User: The target is a DUF86 domain-containing protein from Flavobacteriales: MKNNTKIFLLHILESIEKLEEITATTSKNQFLENWIIQDAILKNFIVIGEAVANIDEEIKQKYSSVNWRGAKSMRNFIVHEYFSVDLNFVWETILETIPSFKKDLSTIIKDFD
The starting design is this minibinder: MITKEKAFELIEEAARAARSVSPGSGRRRRLLESLAQYLIYYLFKFGNFELPADEEERELALEVWRRYQ

In silico complex, binder last:
Amino acid sequence: MKNNTKIFLLHILESIEKLEEITATTSKNQFLENWIIQDAILKNFIVIGEAVANIDEEIKQKYSSVNWRGAKSMRNFIVHEYFSVDLNFVWETILETIPSFKKDLSTIIKDFD
Amino acid sequence: MITKEKAFELIEEAARAARSVSPGSGRRRRLLESLAQYLIYYLFKFGNFELPADEEERELALEVWRRYQ
């Protein structure tokens, strides 16, 4: 039996690792001034939220402490209001929220092994 | 770094400001977009969000929240 949930979880982790790589090599001021860096970061949030939307509701209920709705809602705002996105909140989310989100997802993946 | 208390303060301030601006104006739209971002940021970071105590402000927050679900 295929487990498409694991595939989506791995896509999310890959995008998180890209966000981490960007923040490791880029300052906040560079992000705020450089449209290429902005697009790279925002695109990865879109990928994360879209992959979250494809995960079965049963899995989200089993792991209800994971902030699935936060990730999905952030993607929905970015897609609909791309030019109104507050880049300060985006940067803060990478630094303050993404690490615990990554940890939560890594724990779920172990359950599929 | 934005604390939980500051994030809630931003939610209340944006909702209160939006309530006092004419429906359909560009300024109200921008305030509601800010409110949505504060709610999403609060939710994603803290796992939930707290809504304003004022009934009209709470309804604005819920309305804008639903737009991005």
How does it sit on the target?

Model: Every structure and effect here rests on a model's prediction of the interface, not on measurement.

The binder makes most of its contacts through its second helix. Its Phe44 lies among target Asn67, Gly70, Ala71, Met74, Thr93, Thr97 and Phe101. Binder Glu33, Ala36, Gln37 and Ile40 gather around target Phe77, joined by Tyr68 from the third helix, while binder Ile2, Tyr38 and Tyr41 meet target Phe89. This design is the first template, and each new one is compared with the template of the moment.

User: What does A36W/Y41K do?

Model: The design is far less likely to bind, by the model, and has no reliable placement. In the template, binder Ala36 touches target Phe77, and binder Tyr41 lies against target Phe89 and Glu92. Tryptophan may be too bulky, or lysine a poor substitute for the ring, but the two effects cannot be separated.

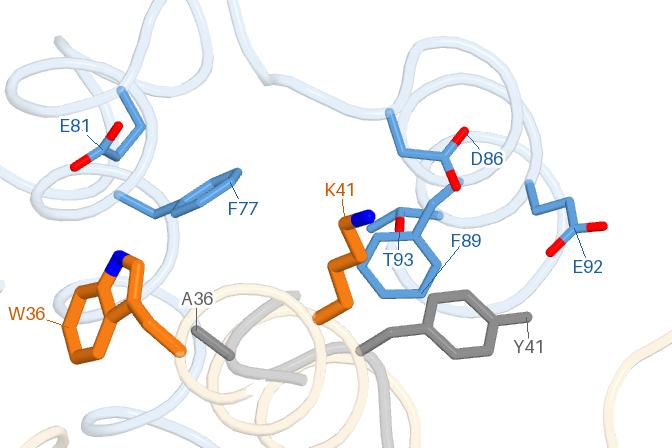
A36W/Y41K near target Phe77, Phe89 and Glu92, with old side chains gray, new ones orange and target residues blue. Here and below, any dashes link polar atoms that lie close in one sampled model; a bond that most other predictions lack is treated as absent in the text.

User: What about K45N?

Model: Predicted binding is much weaker. Binder Lys45 rests against target Glu96, whereas asparagine hydrogen-bonds to target Thr97 instead. That bond apparently cannot replace a long, positive side chain beside the acid.

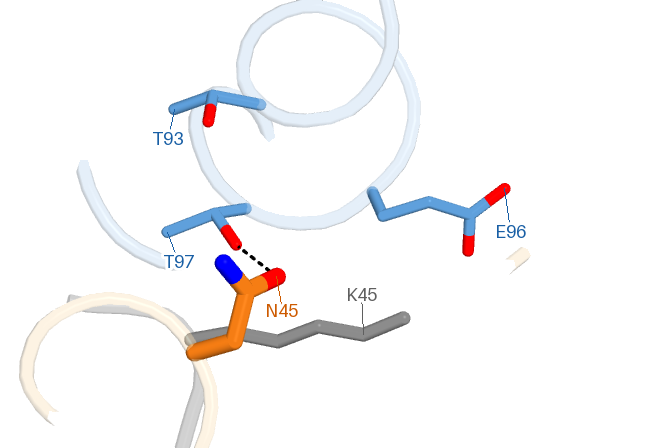
K45N with target Thr93, Glu96 and Thr97.

User: And E33M?

Model: The prediction is essentially unchanged, so the template stays. Methionine keeps binder Glu33's contacts with target Phe77 and Glu81. It removes a like-charge pairing with Glu81 but gives up a hydrogen bond to target Ser84, and these may cancel.

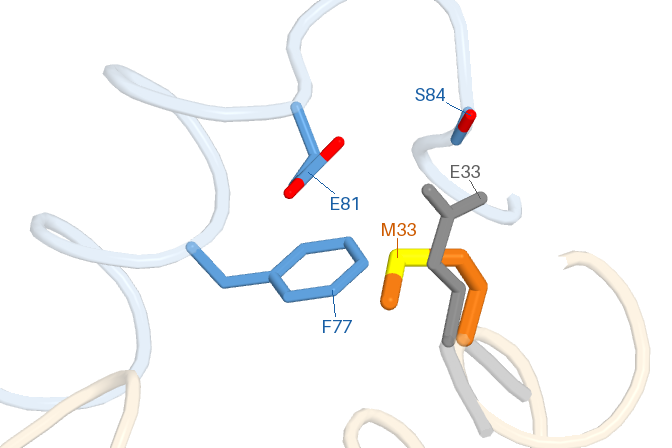
E33M with target Phe77, Glu81 and Ser84.

User: How does Q37T/F44Y fare?

Model: It is expected to be a much weaker binder, and the model cannot place it with confidence. Binder Gln37 normally hydrogen-bonds to the backbone of target Ser84 and Asp86, which threonine may be too short to reach. Tyrosine adds a hydroxyl to binder Phe44's largely nonpolar surroundings. Either change could be responsible.

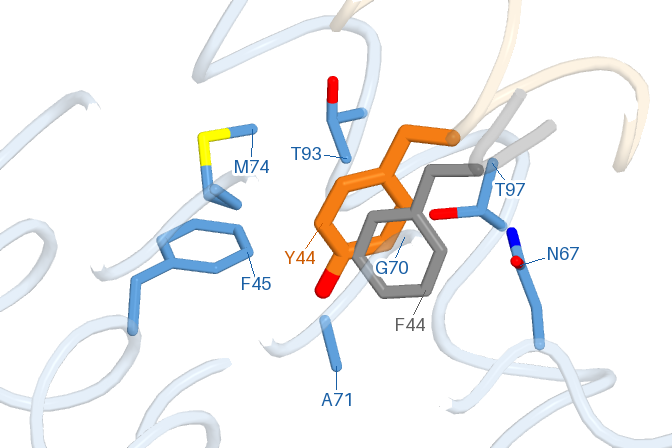
F44Y with target Asn67, Met74, Thr93 and Thr97.

User: What if F44Y comes with a different partner, as L43P/F44Y?

Model: The predicted effect is strongly negative, again without a dependable arrangement. Binder Leu43 normally touches target Arg69 and Gly70, and its backbone bonds to target Asn67. Proline may distort the helix here, so the tyrosine's own effect remains unknown.

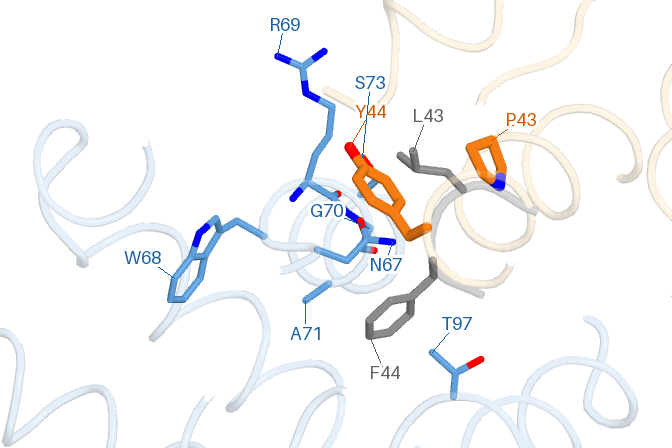
L43P/F44Y laid onto the earlier design's pose, with target Asn67, Arg69, Gly70 and Ala71.

User: What happens with I40P?

Model: Binding becomes far less likely, by the model, and the binder's position is uncertain. Binder Ile40 sits against target Ser73, Met74 and Phe77. Proline offers less hydrophobic reach and lacks the backbone NH that a helix uses, so it probably disturbs both the contact and the helix.

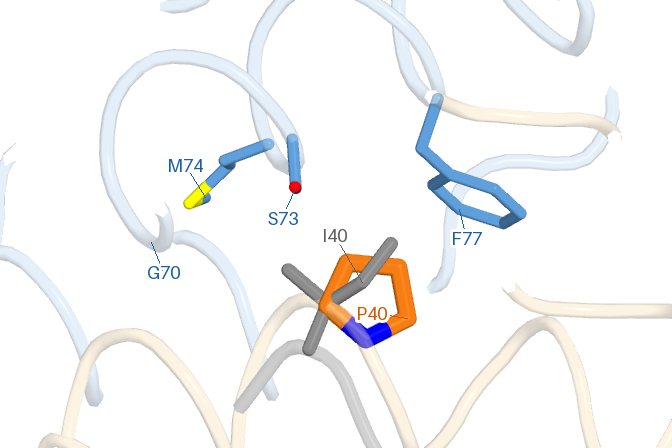
I40P with target Ser73, Met74 and Phe77.

User: And Y41F?

Model: Predicted binding stays about level, and the template keeps tyrosine. The binder's ring still meets target Phe89, but trades contact with target Glu92 for Met74. The hydroxyl therefore looks dispensable.

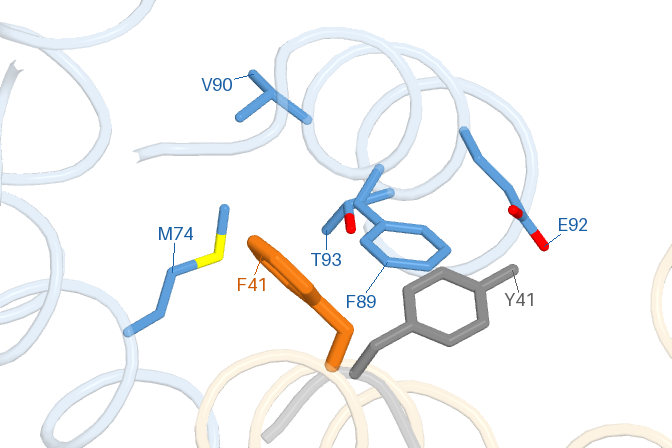
Y41F with target Met74, Phe89 and Glu92.

User: What does Q37E do?

Model: This design is expected to be a far weaker binder. Glutamate keeps binder Gln37's bond to the backbone of target Asp86, but loses the one to target Ser84 and the contact with Val85. Binder Glu33 also lets go of target Phe77 and Ser84. The likely trouble is that glutamate cannot donate a hydrogen bond as the amide does, and it brings negative charge close to Asp86.

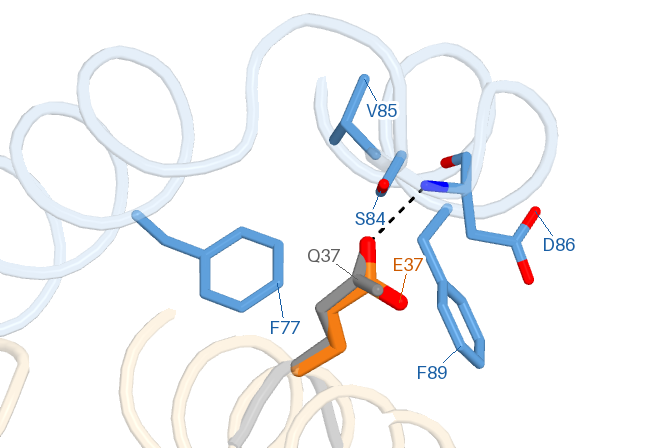
Q37E with target Phe77, Ser84, Val85 and Asp86.

User: How about Q37P/F44Q?

Model: Predicted binding is much weaker, with no trustworthy placement. Proline removes binder Gln37's hydrogen bonds and may bend the helix, while glutamine puts a polar group where binder Phe44 meets target Met74 and Phe101. Both are plausible causes.

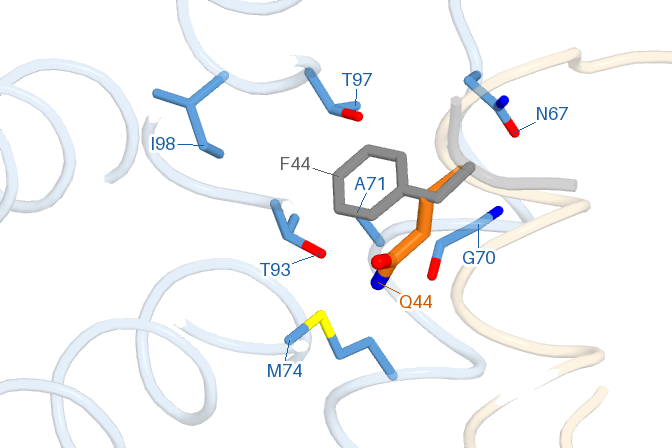
F44Q laid onto the earlier design's pose, with target Asn67, Met74, Thr93 and Thr97.

User: And E33N?

Model: The predicted effect is strongly negative. Asparagine still touches target Phe77, but hydrogen-bonds to target Glu81 instead of Ser84. Binder Gln37 also loses its bond to Ser84, and binder Phe44 its contact with target Met74. Since methionine is tolerated here, the cause is probably not the lost charge, but perhaps the shorter side chain or asparagine's poor fit in helices.

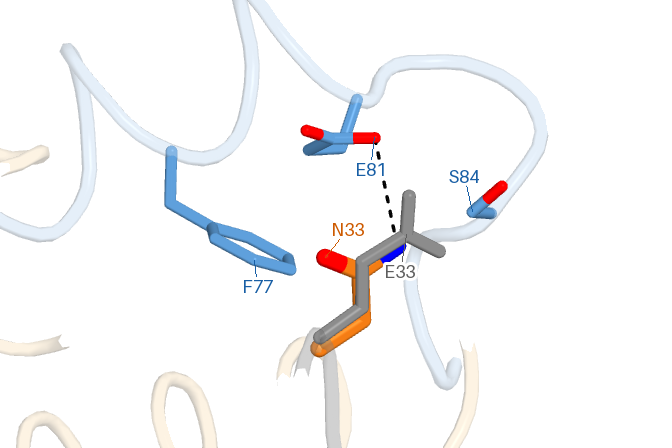
E33N with target Phe77, Glu81 and Ser84.

User: What about K45R?

Model: The design is more likely to bind, by the model, and becomes the template. Like lysine, the binder's arginine lies against target Glu96, but it also forms a salt bridge with it. Its long reach and broad charged tip seem to suit this acid, consistent with the result for short, neutral asparagine.

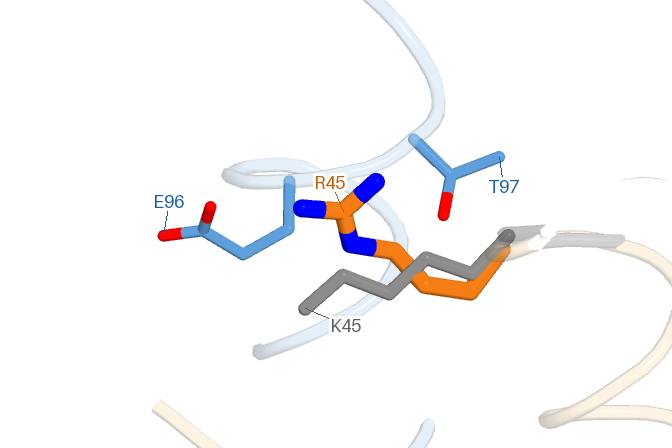
K45R with target Glu96 and Thr97.

User: What does Y68R do on that template?

Model: Predicted binding is far weaker. Binder Tyr68 touches target Asn76, Phe77 and Glu81, hydrogen-bonding to Glu81 and, through its backbone, to Asn76. Arginine keeps Phe77 and makes a salt bridge with Glu81, but loses Asn76. The ring's fit seems to matter more than a charge pair.

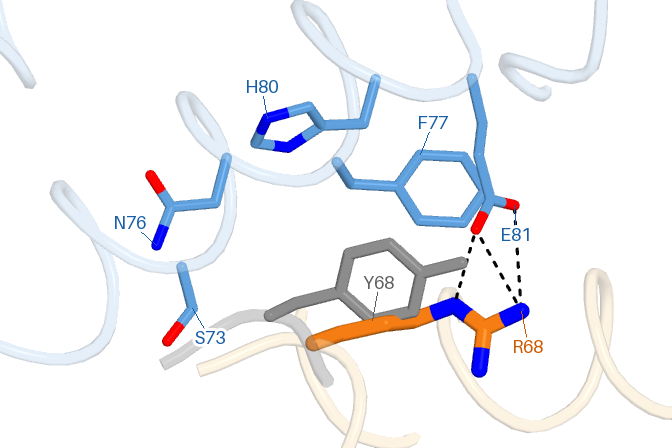
Y68R with target Asn76, Phe77 and Glu81.

User: And Q69E?

Model: The predicted effect is about neutral, so the template stands. Binder Gln69, at the end of the chain, hydrogen-bonds to target Ser73 and Asn76, whereas glutamate only grazes them and target Lys72. Those bonds apparently contribute little.

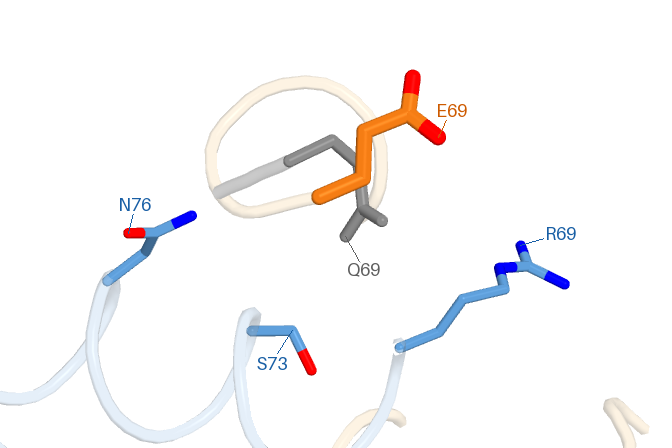
Q69E with target Arg69, Ser73 and Asn76.

User: How does I40F fare?

Model: A much weaker binder is expected. Phenylalanine keeps binder Ile40's contacts with target Ser73 and Phe77, but not Met74. Binder Gln69 also loses its hydrogen bonds, and binder Tyr68 shifts from target Asn76 toward His80. The ring may be too large, displacing its neighbors.

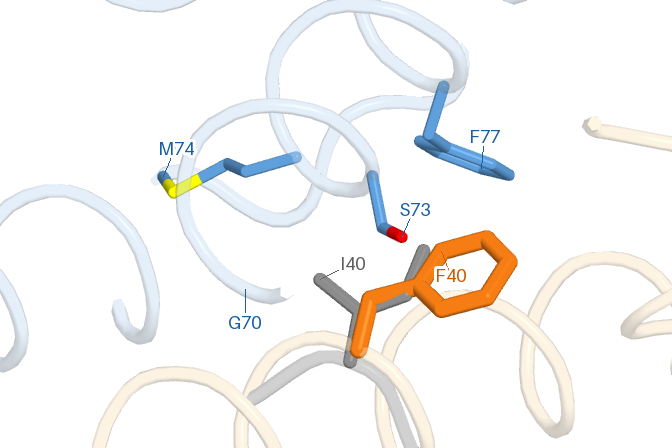
I40F with target Ser73, Met74 and Phe77.

User: What about E33M/Y68E?

Model: The predicted effect is negative. Binder Met33 keeps touching target Phe77 and Glu81, but binder Glu68 retains only Phe77, losing the tyrosine's contacts with target Asn76 and Glu81. E33M alone is neutral on the earlier template, which points to Y68E, perhaps because it replaces the ring with an acid near another acid.

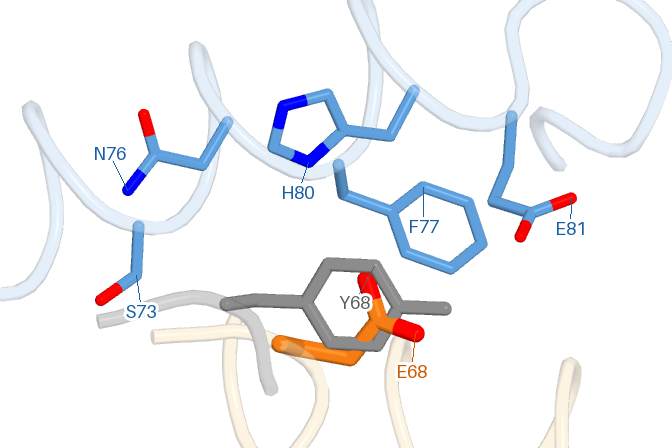
Y68E with target Asn76, Phe77 and Glu81.

User: And F46W/Q69E?

Model: Predicted binding is stronger, and this becomes the template. Binder Phe46 has no consistent contact with the target, and tryptophan only brushes target Asn67. Binder Glu69 gives up the glutamine's hydrogen bonds and sits loosely near target Arg69, Lys72, Ser73 and Asn76. Q69E alone is neutral, which implicates the tryptophan or the combination, but the contacts do not explain the gain.

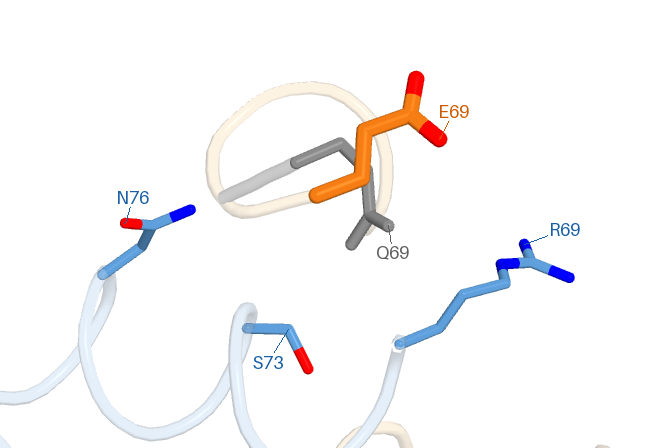
Q69E with target Arg69, Ser73 and Asn76.

User: What does W65F do?

Model: By the model, the design is about as likely to bind, and the template keeps tryptophan. Either ring at binder position 65 rests against target Ser73, so the smaller one seems sufficient. A new salt bridge between binder Glu69 and target Arg69 brings no clear benefit.

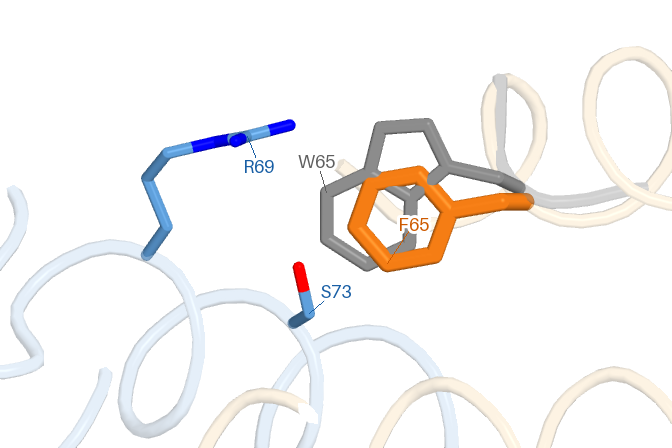
W65F with target Arg69 and Ser73.

User: How about L43I?

Model: Predicted binding hardly moves, so leucine stays. The binder's isoleucine keeps the contact with target Arg69 but not Gly70, while binder Trp65 gains contact with Arg69. This spot appears to tolerate a different branching pattern.

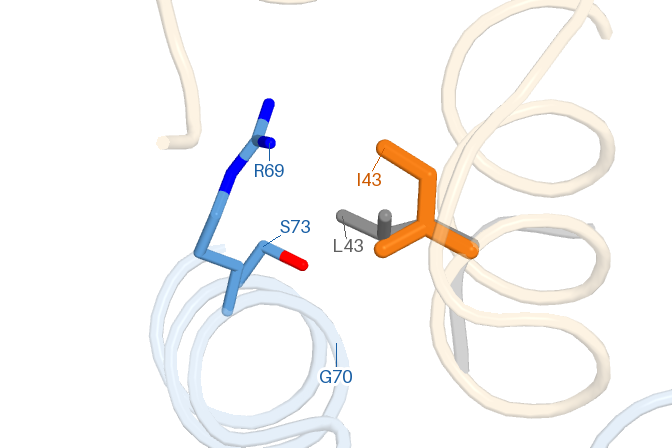
L43I with target Arg69, Gly70 and Ser73.

User: And I40L?

Model: It is expected to be a weaker binder, and the template keeps isoleucine. Leucine touches the same target residues, Ser73, Met74 and Phe77, although binder Glu33 loses its contact with Phe77. The contacts explain little, but together with the proline and phenylalanine results, this suggests a site that is sensitive to shape.

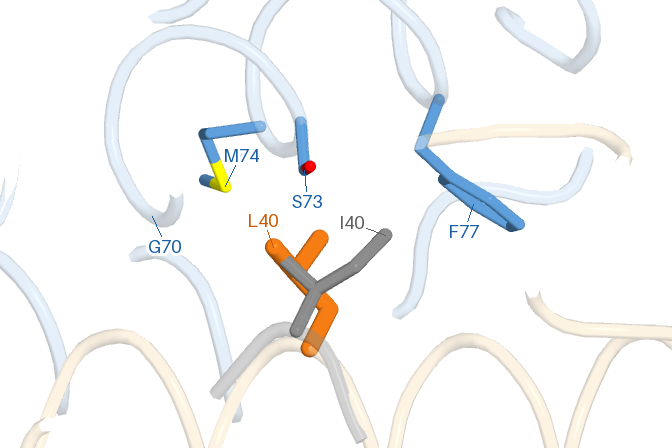
I40L with target Ser73, Met74 and Phe77.

User: Which design is best overall, and what does this target want?

Model: The best carries K45R/F46W/Q69E: MITKEKAFELIEEAARAARSVSPGSGRRRRLLESLAQYLIYYLFRWGNFELPADEEERELALEVWRRYE

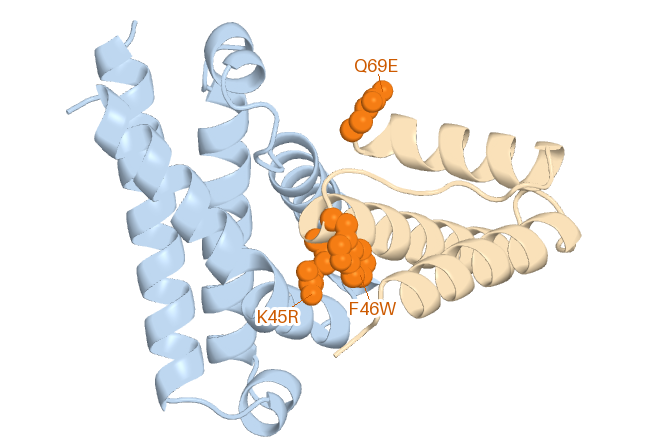
The whole final complex, with the target pale blue, the binder pale orange and side chains that differ from the start as orange spheres.

It is far more likely to bind than the starting design, by the model, and its interface is predicted with confidence.

The predictions favor a hydrophobic center on the binder's second helix. Isoleucine at 40 suits target Ser73, Met74 and Phe77 better than leucine, phenylalanine or proline. An aromatic ring at 41, with or without a hydroxyl, covers target Phe89. Phe44 is extensively engaged, and it and the small Ala36 are best kept, although neither is changed alone.

Around that center, the predictions favor binder Gln37 for bonding to the backbone of target Ser84 and Asp86, Arg45 for pairing with target Glu96, and Tyr68 against target Phe77 and Glu81. Trp46 with Glu69 is also favored, for unclear reasons. There is some freedom elsewhere in the binder: glutamate or methionine at 33, leucine or isoleucine at 43, and tryptophan or phenylalanine at 65.

The predictions argue against proline in the binder's second helix, an acid at 37 beside target Asp86, asparagine in place of the long side chains at 33 or 45, and trading the ring at 68 for a charge.